Researcher: How can a helical minibinder cover exposed aromatic rings and also satisfy the charges and backbone groups around them? That is the problem at this site on an archaeal exosome protein.

The target is: MMSSRVTPARMTLRAIVHATEDIEKVKKAIENVLGEKIELKTVRTKGYFGNEITILSGEVSKKKAIINLLTKIFSEKTNYEFLLSTLDDRIDEKLRLYIRLDKQEAYRGEMIVTEGDDVISLVISFNVYPKKKEILMKWLKELKKPHS

The starting binder is: MRRRRRRKLRRRRRRRRRYRKELRKEWRKFRKKLKKKGKMPAVFAAQDELSIALSELDEALDNAEDEAEMDAIFIKMLKKLVKAYKKLLKKSK

The predicted pose of the binder on its target:
């Protein structure tokens, strides 16, 4: 029997473009998060008062890209402390990790984990063996401690 | 005139902050309900609905003529958000 093992499987992202926002700036924020351009699905809908809203979504399946992103997020001390203190609440029964990044900070090139309402939402699924939340949580806690 | 205008603007800003706080409070109550049921995808959907509600509330309040109209706009938004949350809860069984 192999020792415990964790690998990312897929990441989805979503961002809302409000009626007053420039869609290209939100796309840029997403590109800054990913470090690359990806195909984004665009869905237009109406808000509660009839304002036009655009929802951008994308998917990343390259394991190395997902690991690089997680490492980047977790290597920031403030992000790390916040994520670890809330980690149990961010992992669901299907072992998906939920992270929200400040959308405006992302446009400026900063990866800031937040619980605000103006965000880029990330959902990362994992292959976990044995399939236990504790195994995933341990892997995430050890993912990247700041070097030296 | 100038003093009266500043008092009016301060009252409107405080009222807007109260409204936003009340919408967030409603979301937190709903989030707690969803987390007890283990429905994390619905938690994210509920937060997206909050984001939309807050943005549209702000825009609508900018055009309100007085505080009575602001209250009416807020009550309308609150009802719509609660309805959306009930719908999400039903779908997330």
């Amino acid at each position: 029997m192999m020792s415990s093992r964790v690998t990312p499987a897929r990441m989805t992202l979503r961002a809302i473009v409000h009626a007053t926002e420039d869609i290209e700036k939100v796309k840029k924020a997403i590109e800054n998060v990913l470090g690359e351009k990806i195909e984004l699905k665009t869905v237009r809908t109406k808000g509660y008062f009839g304002n036009e809203i655009t929802i951008l979504s994308g998917e990343v399946s390259k394991k190395k890209a997902i690991i690089n992103l997680l490492t980047k997020i977790f290597s920031e001390k403030t992000n790390y402390e916040f994520l670890l203190s809330t980690l149990d609440d961010r992992i669901d029964e299907k072992l998906r990790l939920y992270i929200r990044l400040d959308k405006q900070e992302a446009y400026r090139g900063e990866m800031i984990v937040t619980e605000g309402d103006d965000v880029i939402s990330l959902v990362i699924s994992f292959n976990v063996y044995p399939k236990k939340k504790e195994i995933l949580m341990k892997w995430l806690k050890e993912l990247k401690k700041p070097h030296s | 005139m100038r003093r009266r205008r500043r008092r009016k603007l301060r009252r409107r800003r405080r009222r807007r902050r109260r409204y936003r706080k009340e919408l967030r409070k409603e979301w937190r109550k709903f989030r707690k309900k969803l987390k007890k049921k283990g429905k994390m995808p619905a938690v994210f959907a509920a937060q997206d609905e909050l984001s939309i509600a807050l943005s549209e509330l702000d825009e609508a309040l900018d055009n309100a003529e007085d505080e009575a109209e602001m209250d009416a706009i807020f009550i309308k938004m609150l009802k719509k958000l609660v309805k959306a949350y009930k719908k999400l809860l039903k779908k997330s069984k």

Modeller: The binder's second helix runs across the target's strands and loops, while its third lies against target Y48 and F49. Each effect reflects how a computer model rates the predicted interface, so neither structures nor outcomes are measured.

Researcher: With the starting design as the current lead, what does I73F do in the third helix?

Modeller: Predicted binding is unchanged. Both side chains rest against target F49, and the ring finds no additional partner. The current lead stays.

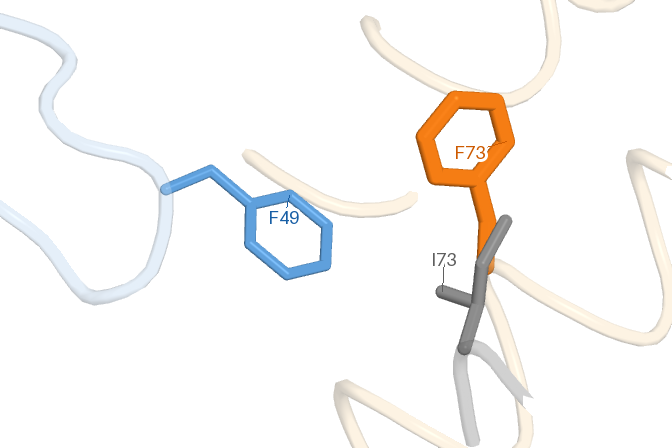
I73F beside target F49, with the old side chain gray, the new one orange and target residues blue. The close-ups each come from a single predicted structure, whose polar contacts are dashed; the text follows the consensus of the predictions, so the two can differ.

Researcher: And E56S, in the second helix?

Modeller: It is predicted to be tolerated, but is not adopted. Glutamate hydrogen-bonds to the backbone of target G47, Y48 and F49. Serine keeps the Y48 bond and adds one to target N51, so a small polar residue apparently suffices.

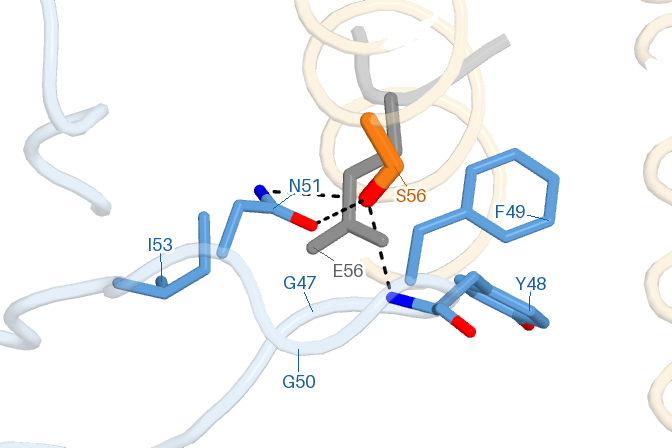
E56S with target G47, Y48, F49 and N51.

Researcher: What about I52Y, one turn earlier?

Modeller: Predicted binding is sharply reduced. Isoleucine nestles among target I16, Y48 and I53, whereas the mutant cannot be placed reliably. Tyrosine is probably too large for this hydrophobic patch.

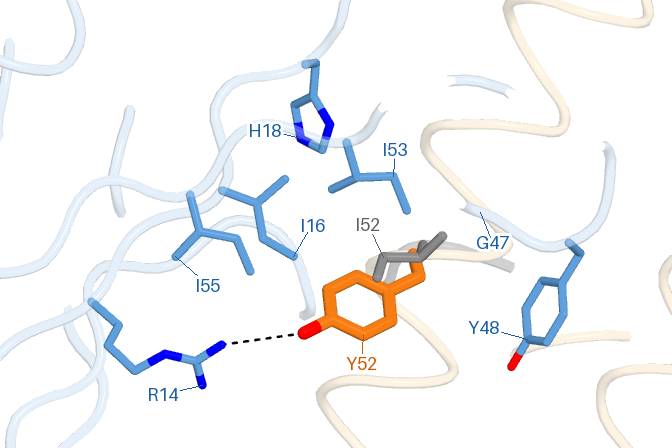
I52Y with target I16, Y48, I53 and their neighbours.

Researcher: How does E49Y fare on the same helix?

Modeller: It underperforms in silico. Glutamate lies against target Y48 and hydrogen-bonds to it, but tyrosine only grazes that ring. Binder M40 also loses contact with target Y98.

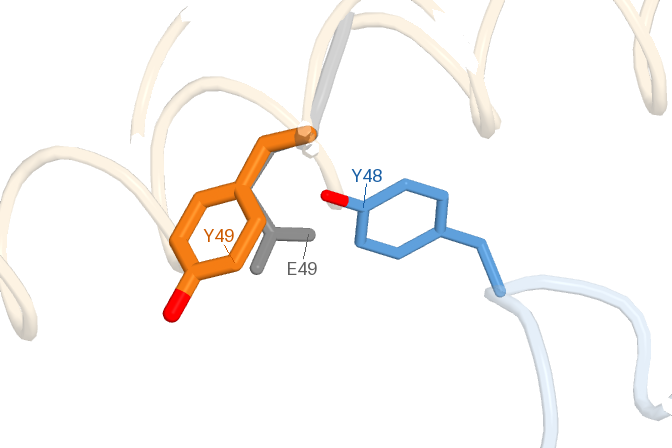
E49Y beside target Y48.

Researcher: What happens with E56F?

Modeller: Predicted affinity is far lower, and no dependable binding arrangement emerges. Unlike glutamate or serine, phenylalanine has no side-chain group to hydrogen-bond with the target's Y48 loop, and its bulk may crowd that loop.

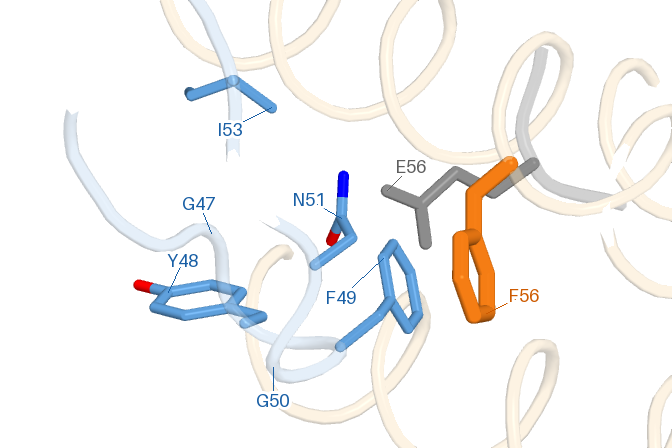
E56F with target G47, Y48, F49 and N51.

Researcher: And E49L?

Modeller: Predicted binding is unchanged, so glutamate stays. Leucine cannot form a side-chain hydrogen bond, though its backbone makes one with target Y48. The carboxylate thus seems dispensable, and tyrosine's difficulty here may have been its shape.

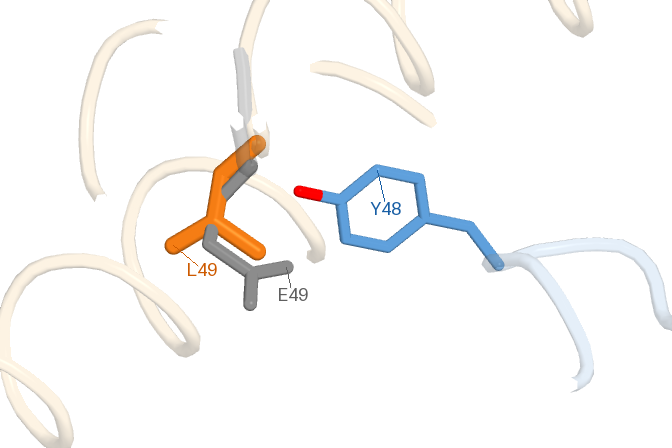
E49L beside target Y48.

Researcher: What does S55H do, also in the second helix?

Modeller: The mutant is level with the current lead in silico and is set aside. Serine hydrogen-bonds to target H18. Histidine still touches H18 but bonds to target T20 instead, apparently an even exchange.

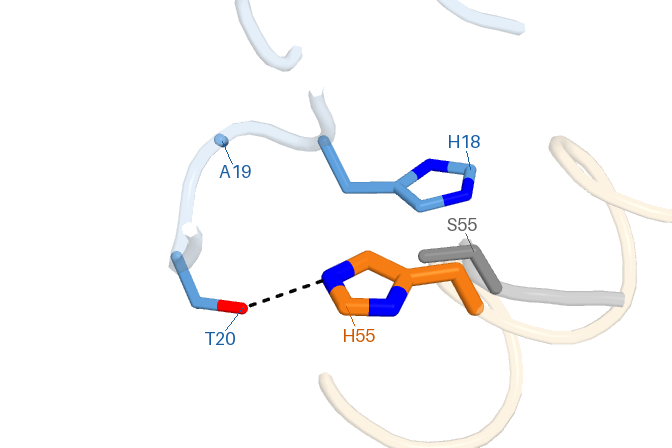
S55H with target H18, A19 and T20.

Researcher: One turn further along, what about E59I?

Modeller: Predicted binding is improved, and this becomes the current lead. Glutamate touches target T20 and hydrogen-bonds to N51, while isoleucine fits against both. A nonpolar side chain may cover them without the cost of stripping water from a charge. Elsewhere, binder K37 pairs with target D88 and binder E56 bonds to the target's G50 backbone, which could contribute.

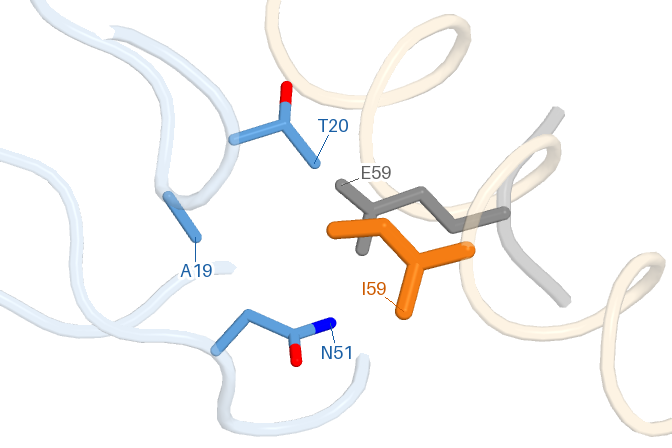
E59I with target A19, T20 and N51.

Researcher: On that background, how does I73V do?

Modeller: The replacement is predicted to be tolerated, though it is not kept. The shorter valine scarcely reaches target F49. Together with the phenylalanine result, this suggests that contact from position 73 matters little.

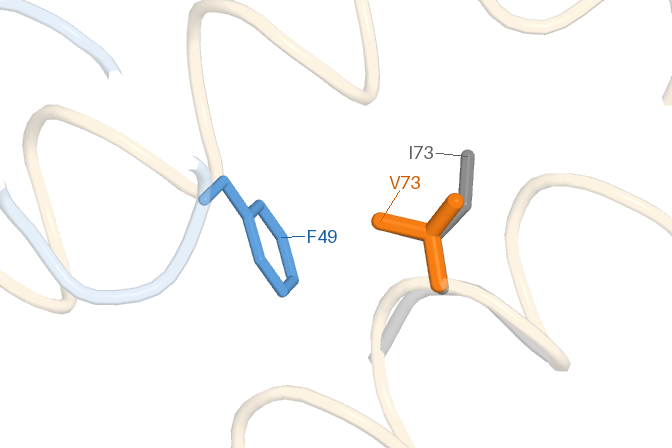
I73V beside target F49.

Researcher: And A53Y, in the binder's second helix?

Modeller: It is predicted to be severely damaging. Tyrosine touches target Y48, as alanine does, but distant binder residues M40 and P41 lose target Y98, and the salt bridge from binder K37 disappears. The larger side chain may stop the helix from seating properly, although the local contacts do not show why.

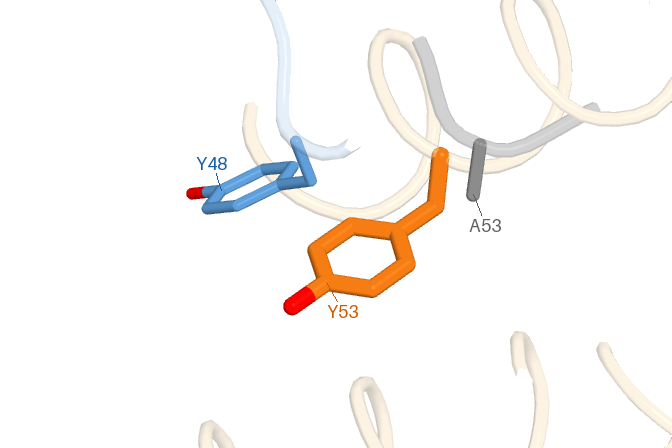
A53Y beside target Y48.

Researcher: What about S51L?

Modeller: Predicted affinity is much lower. Serine hydrogen-bonds to target H18 and the D117 backbone, whereas leucine merely leans on D117. The binder shifts and again loses its contacts with target Y98. This spot seems to need a small, polar side chain.

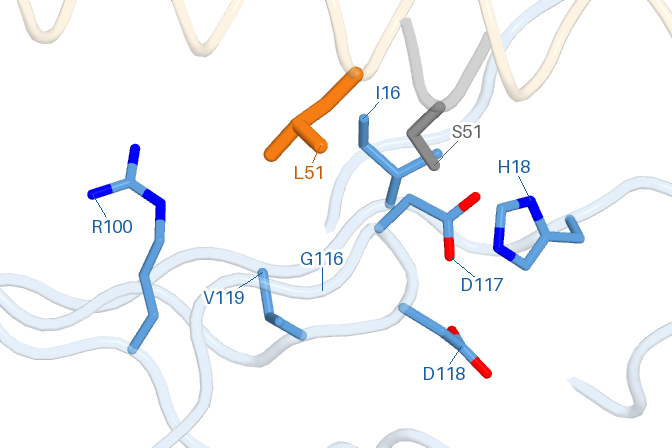
S51L with target H18, D117 and their neighbours.

Researcher: Back in the third helix, what does K80F do?

Modeller: Predicted binding is reduced. Lysine lies along both target Y48 and F49, but phenylalanine reaches only Y48, and the binder moves, giving up its contacts with target Y98. Lysine's long, flexible chain probably spans the two rings better than a rigid aromatic can.

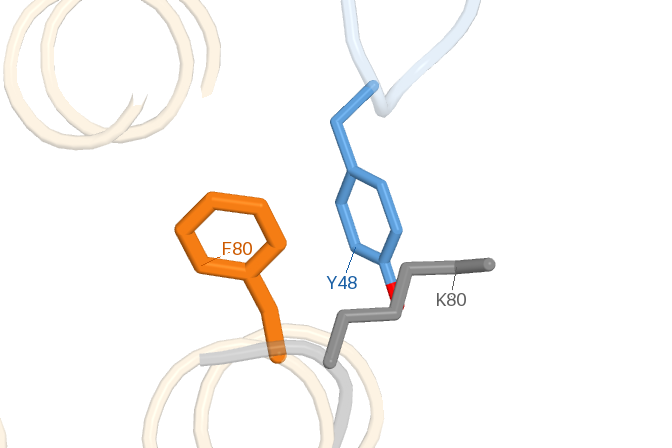
K80F beside target Y48, with the old binder overlaid on the new pose.

Researcher: And M40I, near the start of the second helix?

Modeller: It outperforms the current lead in silico and takes its place, with E59I retained. Methionine touches target D89 and Y98. Isoleucine keeps both and adds R90, I91 and D92, so its compact, branched shape may suit this corner better. Salt bridges change too: binder R31 pairs with target E115 and binder K35 with target D89, while the K37 pairing is lost.

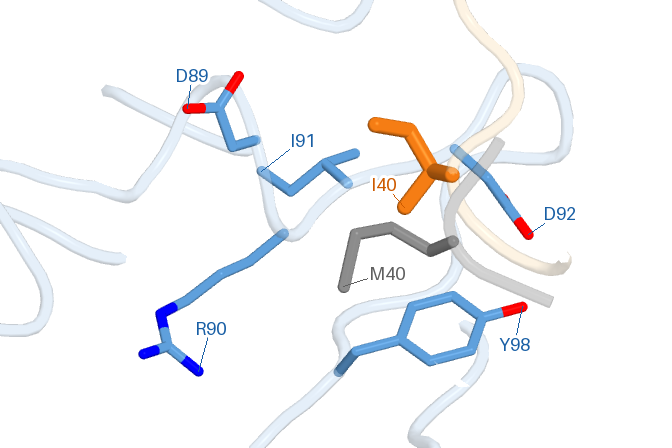
M40I with target D89, R90, I91, D92 and Y98.

Researcher: What happens with S55G?

Modeller: Predicted affinity is about the same, and serine stays. In the current lead it simply rests against target H18, which glycine hardly contacts. Since histidine was tolerated too, this side chain probably contributes little.

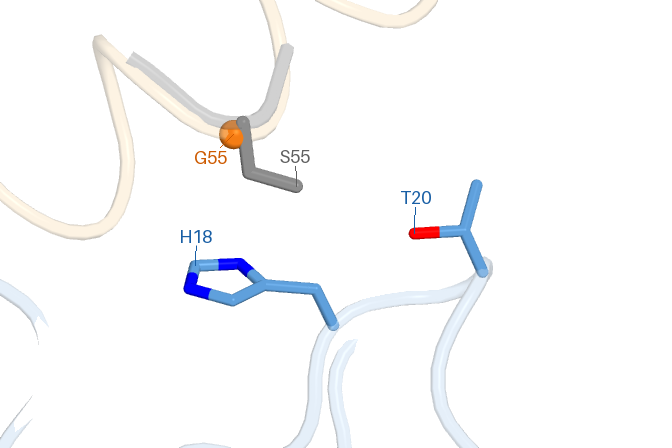
S55G with target H18 and T20.

Researcher: How about D48S, in the same helix?

Modeller: The replacement is predicted to be damaging. Aspartate forms salt bridges with target R14 and R100 and sits against I16. Serine loses both bridges and only brushes I16, which suggests that the two arginines favor a negative partner.

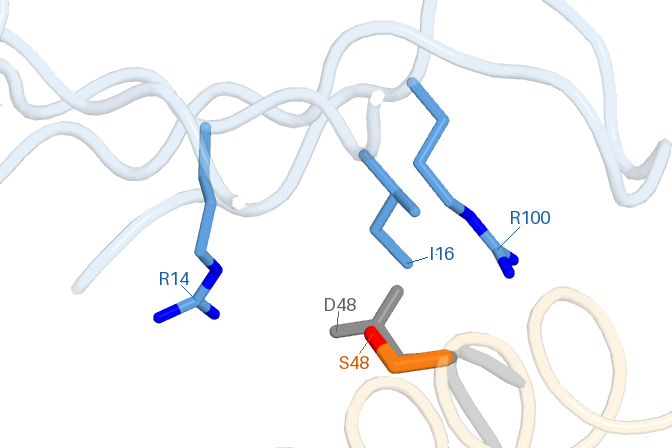
D48S with target R14, I16 and R100.

Researcher: Which design comes out best overall?

Modeller: The one carrying M40I/E59I, whose predicted binding is greatly improved over the start and whose interface is modelled with confidence.

Its sequence is: MRRRRRRKLRRRRRRRRRYRKELRKEWRKFRKKLKKKGKIPAVFAAQDELSIALSELDIALDNAEDEAEMDAIFIKMLKKLVKAYKKLLKKSK

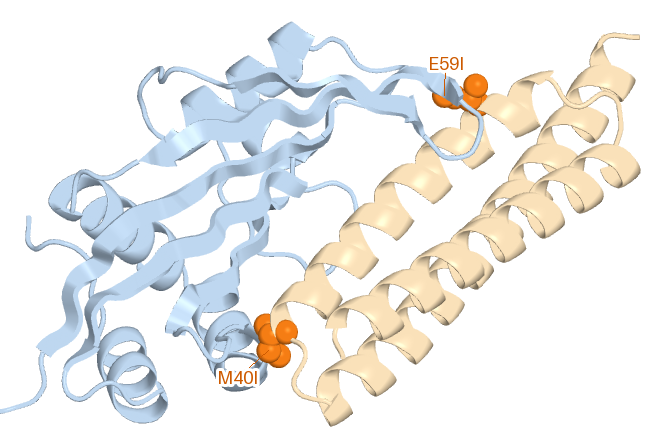
The final complex, with the target pale blue, the binder pale orange and the M40I/E59I side chains as orange spheres.

Researcher: So what does this target want from a binder?

Modeller: The predictions favor a closely seated second helix with a branched hydrophobic residue toward each end: I40 against target D89 through D92 and Y98, and I59 against target T20 and N51. Between them, they favor an acid at binder position 48 for target R14 and R100, a small hydrogen-bonding residue at 51, isoleucine at 52 for the hydrophobic patch, and alanine at 53. Position 56 suits a polar residue, glutamate or serine, that can bond to the target's loop backbone. In the third helix, lysine at 80 is preferred across target Y48 and F49.

Binder positions 55 and 73 are permissive, and 49 accepts leucine. The predictions argue against removing the charge at 48, placing leucine at 51, or putting aromatic rings at 49, 52, 53, 56 or 80, even though the target presents rings of its own nearby.